Q: How does a binder grip a helical surface where greasy leucines and a phenylalanine lie among charged side chains? That is the problem posed by the bacterial copper-sensing transcriptional repressor CsoR.

The target sequence is: MTVHASHPDIIKRLKRAAGHLKSTIQMLEDEKACLDIAQQLHAVEKAITNAKRTLIHDHLDHCLEDALHADHTESDKTLSEFKEITKYL

The starting 90-residue minibinder is: MNHRERDLARLTNMIHRLLDQAHEQYFGRLSGRNQRGLRYLQREIRRIKRMPPRKQLEPLKRLIRETVDFLQGLPEDIKQRILDIWMGDR

Predicted complex (target, then binder):
Amino acid sequence: MTVHASHPDIIKRLKRAAGHLKSTIQMLEDEKACLDIAQQLHAVEKAITNAKRTLIHDHLDHCLEDALHADHTESDKTLSEFKEITKYL
Amino acid sequence: MNHRERDLARLTNMIHRLLDQAHEQYFGRLSGRNQRGLRYLQREIRRIKRMPPRKQLEPLKRLIRETVDFLQGLPEDIKQRILDIWMGDR
Repeated sequence: MTVHASHPDIIKRLKRAAGHLKSTIQMLEDEKACLDIAQQLHAVEKAITNAKRTLIHDHLDHCLEDALHADHTESDKTLSEFKEITKYL
Repeated sequence: MNHRERDLARLTNMIHRLLDQAHEQYFGRLSGRNQRGLRYLQREIRRIKRMPPRKQLEPLKRLIRETVDFLQGLPEDIKQRILDIWMGDR
């Protein structure tokens, strides 16, 4: 994976989500209300999903640019990367 | 046509084929919103293919992002079946 301009922002969002997840674990240990815990888990899930989408978007943009600015054989690699990364959607 | 333009055309044709496969296999199982989304993607790839090759890169990047977003918005079972076809698991 190459260095991408979006990675620092993705890291910041994931660190925030990790903090929220730790708080949610504490809520479970404290036997807080199930609905409140479910709401927190939903928010964490959305944050991770959004970070993943941003990572995938950035990766595919970069691979496409590399394929079109480098050796023409890179287009087969870009399509293969597209198919492979969709497993994580 | 140079190598870069040929590679771009190959990529756009492959994406177009993948979108058409999803349409052929699963269009009738999609919600109305997802049906409109798929038709939009198919229209956009056809539009991009009519552009001069040197102008296709940025619209193609956008279309690829929109295709990923479309897949993420599908019901999980339909998404997995479409991805299985694209990966050749059938």

A: It has to cover nonpolar surface without stranding charges away from water or a partner. Every structure and binding outcome here comes from computation rather than experiment.

Q: Is a binder variant with V68→A and M87→Q likely to gain or lose affinity?

A: Likely neither; predicted affinity holds, so the start remains the incumbent, the best design so far. In helix 3, alanine keeps valine's contact with target L89 but no longer reaches I56 or H57. In helix 4, glutamine trades methionine's packing against target K83 for a hydrogen bond to its backbone and contact with K87. One mutation could be masking the other.

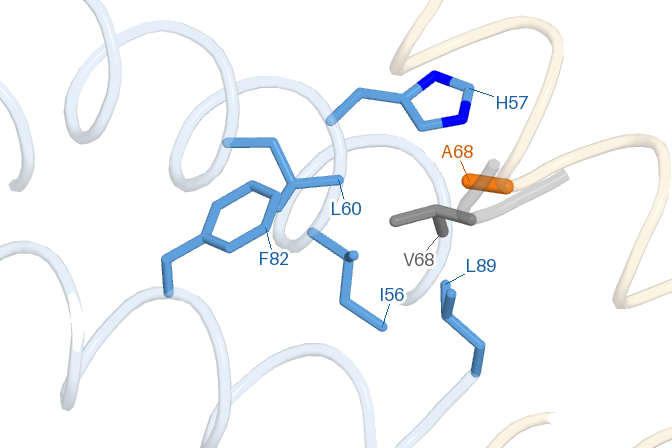
V68→A near target I56, H57 and L89, with the old side chain gray, the new one orange and target residues blue. These views use one predicted model apiece and draw its polar contacts as dashes; only those that persist from model to model count as bonds in the text.

Q: Would K61→H help or hurt the interaction?

A: It is predicted to hurt. This helix 3 lysine lies against target D61 and E65, forming a salt bridge with the latter. The variant cannot be placed reliably, but histidine, shorter and mostly neutral, presumably suits that acidic patch poorly.

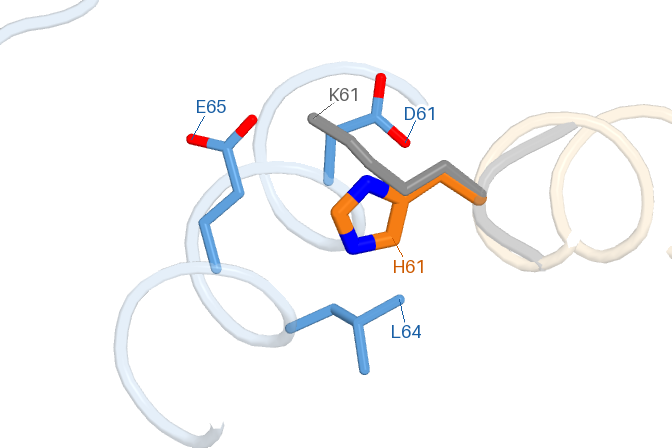
K61→H laid onto the incumbent's pose, beside target D61 and E65.

Q: Should K61→E with V68→Q be considered a gain-of-binding variant?

A: No, it is expected to lose binding, and its placement is uncertain. Glutamate would face the target's acidic D61 and E65, while glutamine would bring a polar amide toward target I56. Either could be responsible.

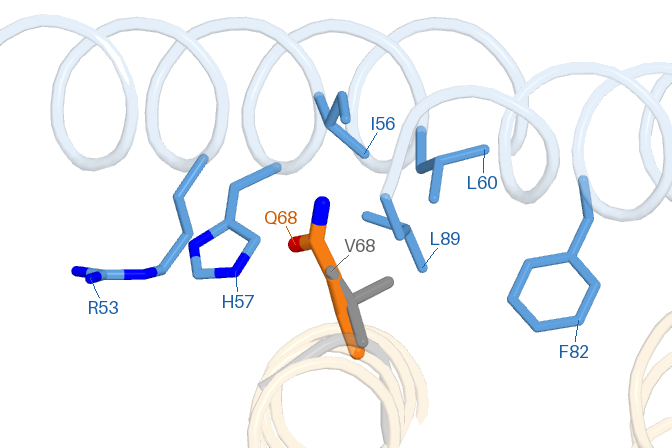
V68→Q overlaid on the incumbent's pose, near target I56, H57 and L89.

Q: What does L71→M mean for target engagement?

A: No change is predicted. The helix 3 leucine rests against target L89, whereas methionine only grazes it, suggesting that a snug fit matters little here.

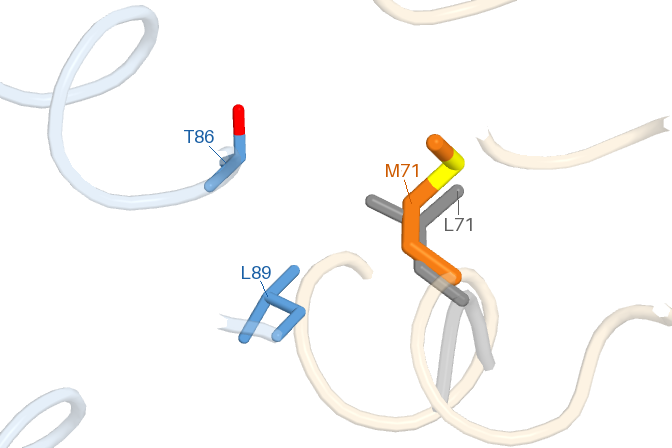
L71→M beside target T86 and L89.

Q: Is D69→T likely to raise or lower affinity?

A: Lower it, by prediction. The helix 3 aspartate forms a salt bridge with target R53 and a hydrogen bond with H57. No dependable structure emerges for threonine, which probably cannot replace a carboxylate between those partners.

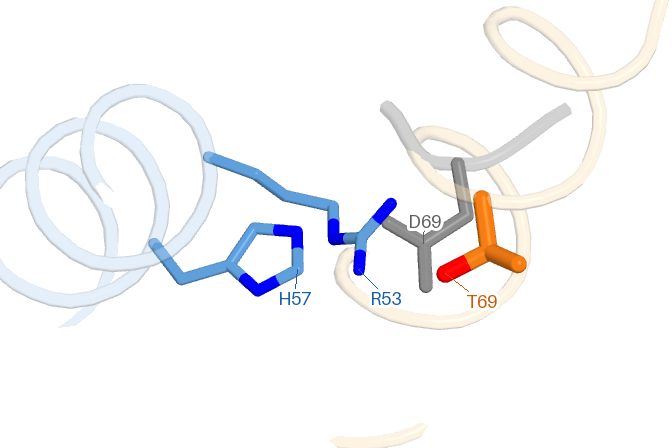
D69→T beside target R53 and H57.

Q: Would R10→K help or hurt?

A: Neither, in the predictions. Both side chains reach from helix 1 to form a salt bridge with target D76, so either positive group seems to serve.

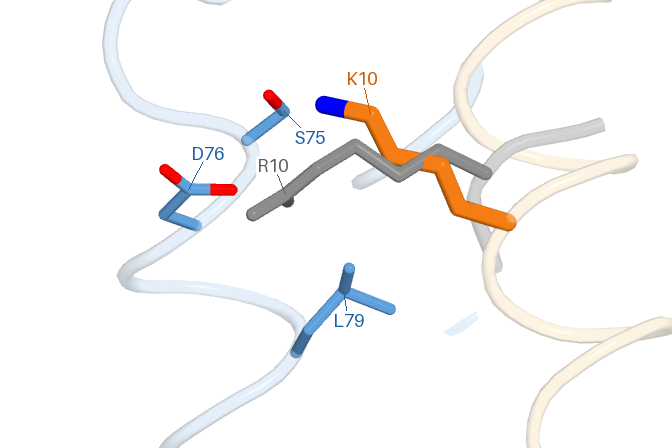
R10→K near target S75, D76 and L79.

Q: Does L71→F count as a gain of binding?

A: No, computed binding is about the same. The ring sits against target L89 as leucine does. Elsewhere, binder D7 meets target A67, binder M87 meets target K87, and binder E58 is no longer close to the like-charged target E65, all without clear benefit.

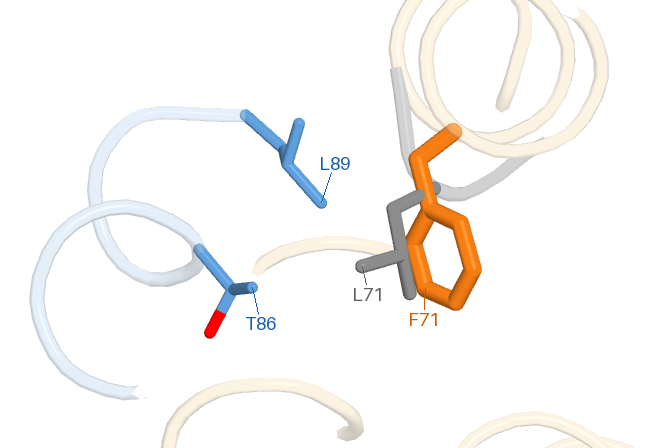
L71→F beside target T86 and L89.

Q: How would E24→R with V68→A affect engagement?

A: Modelled engagement hardly changes. Position 24, in helix 1, has no lasting target contact with either charge. Alanine again gives up target I56 and H57, while binder W86 picks up target T86 and binder M14 leaves target L79. A smaller residue at 68 thus appears tolerable in both pairings.

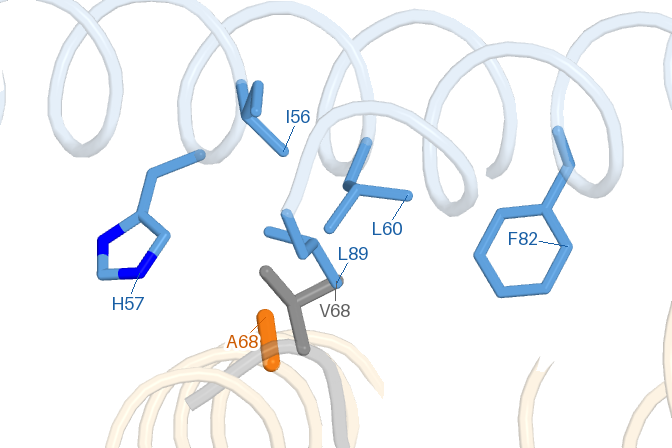
V68→A among target I56, H57, L60, F82 and L89.

Q: Is H3→S likely to gain or lose affinity?

A: Affinity is expected to hold. Histidine, early in helix 1, has no steady partner in the incumbent, and serine merely brushes target H72. Binder M87 also reaches target K87, to no evident effect.

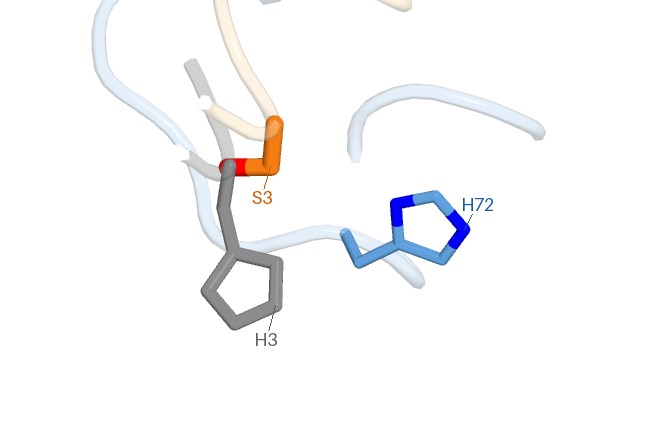
H3→S near target H72.

Q: Would R65→Q help or hurt the interaction?

A: Hurt, according to the predictions. This helix 3 arginine lies against target H57, hydrogen-bonds to it through the backbone, and forms a salt bridge with target D61. The variant's binding geometry is unresolved, but losing the positive charge is a plausible cause.

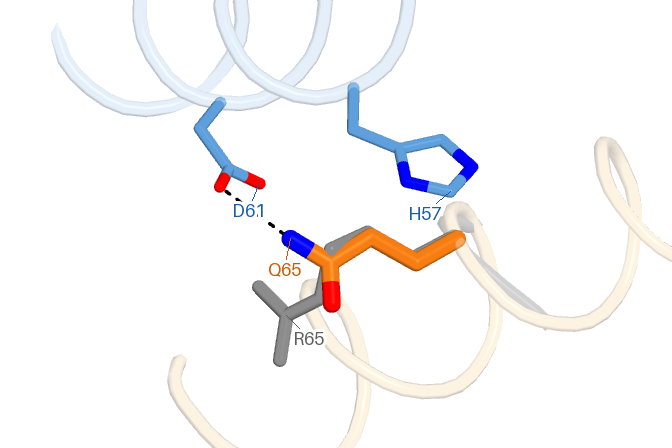
R65→Q beside target H57 and D61.

Q: Should L11→V be considered a gain-of-binding variant?

A: Yes, it gains predicted binding and becomes the incumbent. Valine in helix 1 touches target L64 and L79, just as leucine does. Meanwhile binder D69 loses its salt bridge to target R53, and binder W86 leaves target F82. These contacts do not explain the gain.

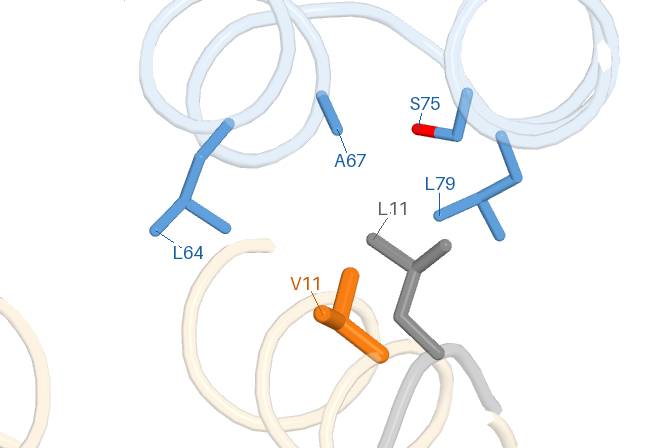
L11→V near target L64 and L79.

Q: What follows for engagement if L57→N and D69→Y are added?

A: Far weaker engagement is predicted, with no trustworthy pose. Asparagine puts a polar group where the helix 3 leucine covers target L64 and L68, and bulky tyrosine replaces the aspartate that hydrogen-bonds to target H57. Both look costly, but their shares cannot be separated.

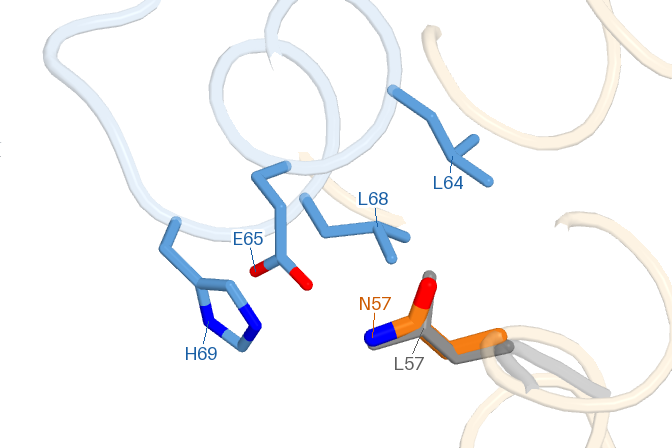
L57→N near target L64, E65 and L68.

Q: Is L57→F likely to raise or lower affinity?

A: Likely neither; computed affinity holds. Phenylalanine still covers target L64 and L68 and also reaches E65, against which binder K61 no longer packs. Binder W86 regains target F82. This patch seems to accept a larger hydrophobic residue without rewarding it.

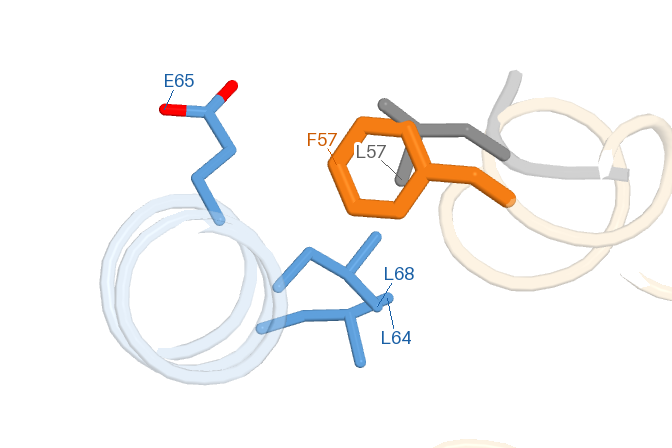
L57→F beside target L64, E65 and L68.

Q: Would Q72→M help or hurt?

A: It is predicted to help, and joins L11→V in the incumbent. Both residues lie against target R53 and L89 from helix 3, but methionine may better suit the leucine and the arginine's hydrocarbon stem. The gain comes despite binder R17 approaching the similarly charged target K83.

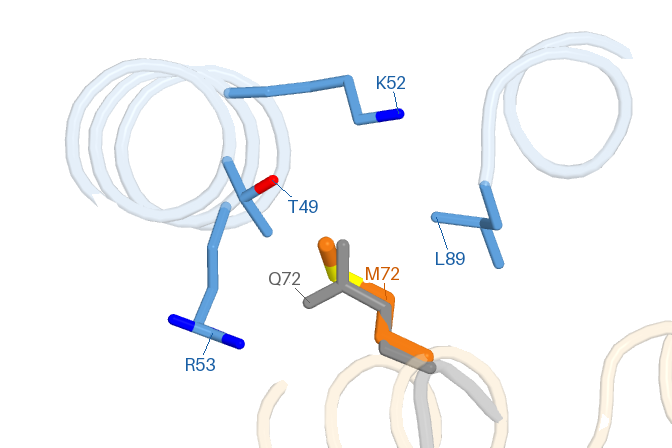
Q72→M near target R53 and L89.

Q: Is K55→R a gain-of-binding mutation?

A: No, it is neutral for modelled binding. Neither residue at this helix 3 position keeps contact with the target. Binder R17 is no longer near target K83, which apparently matters little.

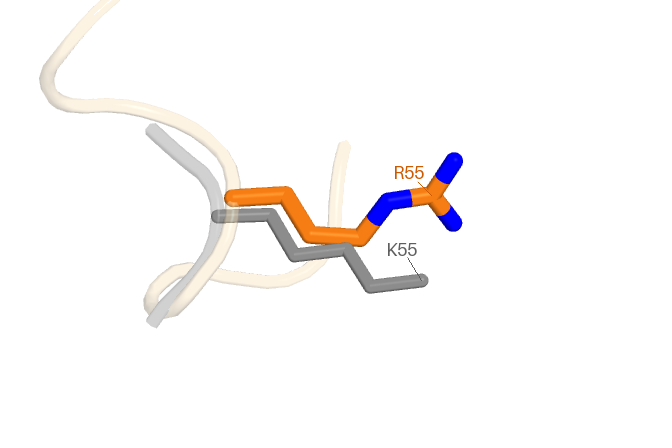
K55→R, with no target residue near enough to draw.

Q: What is the consequence of R4→E for engagement?

A: Little or none is predicted. The helix 1 arginine leans on target L68, while glutamate only skims L68, H69 and A70. With no salt bridge to break, the charge reversal seems inexpensive.

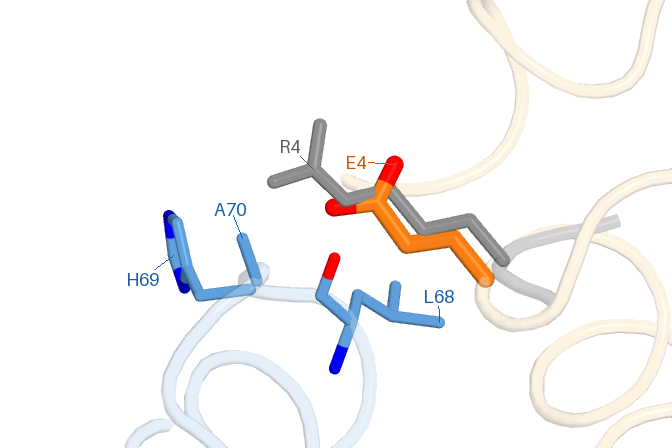
R4→E near target L68, H69 and A70.

Q: Is D7→I with D89→I likely to gain or lose affinity?

A: It gains predicted affinity, and both mutations enter the incumbent. In helix 1, position 7 exchanges a hydrogen bond with target S75 for nonpolar contact with A67 and L68. Binder loop residue 89, previously without a steady partner, hydrogen-bonds through its backbone to target K83. Binder H3 now hydrogen-bonds to target S75 and the backbones of A67 and A70, while binder V11 leaves target L64 and L79, and binder M14 also leaves L79. Helix 1 may be settling differently, but neither mutation can take sole credit.

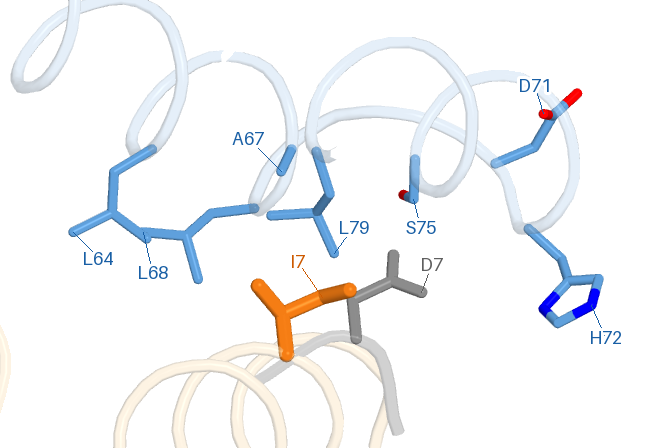
D7→I near target A67, L68 and S75.

Q: Would T12→M with I64→T help or hurt?

A: Neither, as modelled. Position 12 in helix 1 stays without a stable target contact. In helix 3, threonine retains isoleucine's packing against target L60 and F82, perhaps because both are beta-branched.

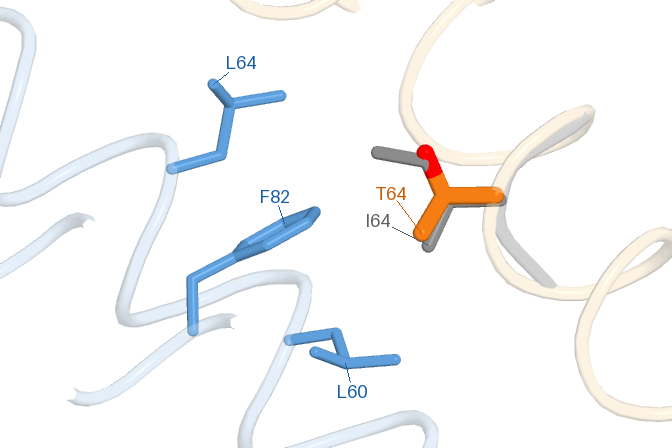
I64→T near target L60, L64 and F82.

Q: Should L8→F be considered a gain of binding?

A: No, predicted binding stays level. Either side chain meets target L68 from helix 1, and the larger ring finds no new partner.

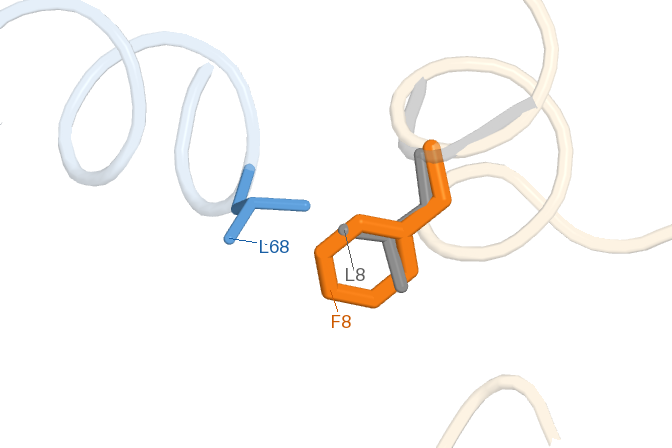
L8→F beside target L68.

Q: Which design ranks highest overall?

A: The one carrying L11→V, Q72→M, D7→I and D89→I. Its predicted binding is far better than the start's, and its interface is modelled with confidence.

Its sequence is: MNHRERILARVTNMIHRLLDQAHEQYFGRLSGRNQRGLRYLQREIRRIKRMPPRKQLEPLKRLIRETVDFLMGLPEDIKQRILDIWMGIR

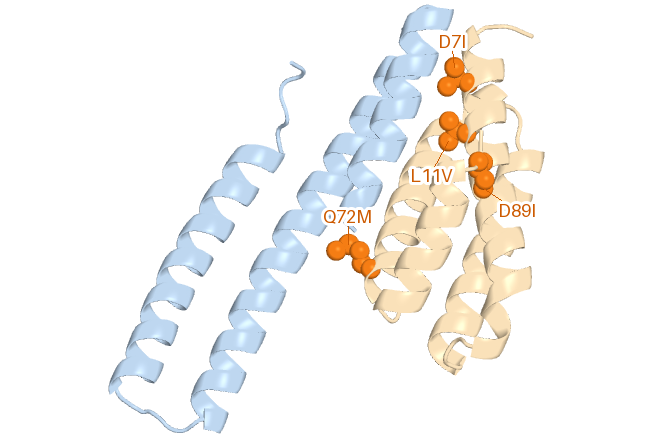
The final complex, with the target pale blue, the binder pale orange and side chains that differ from the start as orange spheres.

Q: What does this target want from a binder?

A: The predictions favor matched charges along helix 3: binder K61 and R65 facing target E65 and D61, and binder D69 beside target R53 and H57. Around these, they favor hydrophobic residues at binder 57, against target L64 and L68, and at 72, against target R53 and L89. Valine is preferred to leucine at binder 11, and isoleucines to aspartates at 7 and 89, judged as a pair.

Binder positions 8, 10 and 71 accept chemically similar replacements, though phenylalanine at 8, 57 or 71 brings no computed advantage. The changes to avoid are removing or reversing the charges at binder 61, 65 and 69 and, less certainly, placing polar amides at 57 or 68.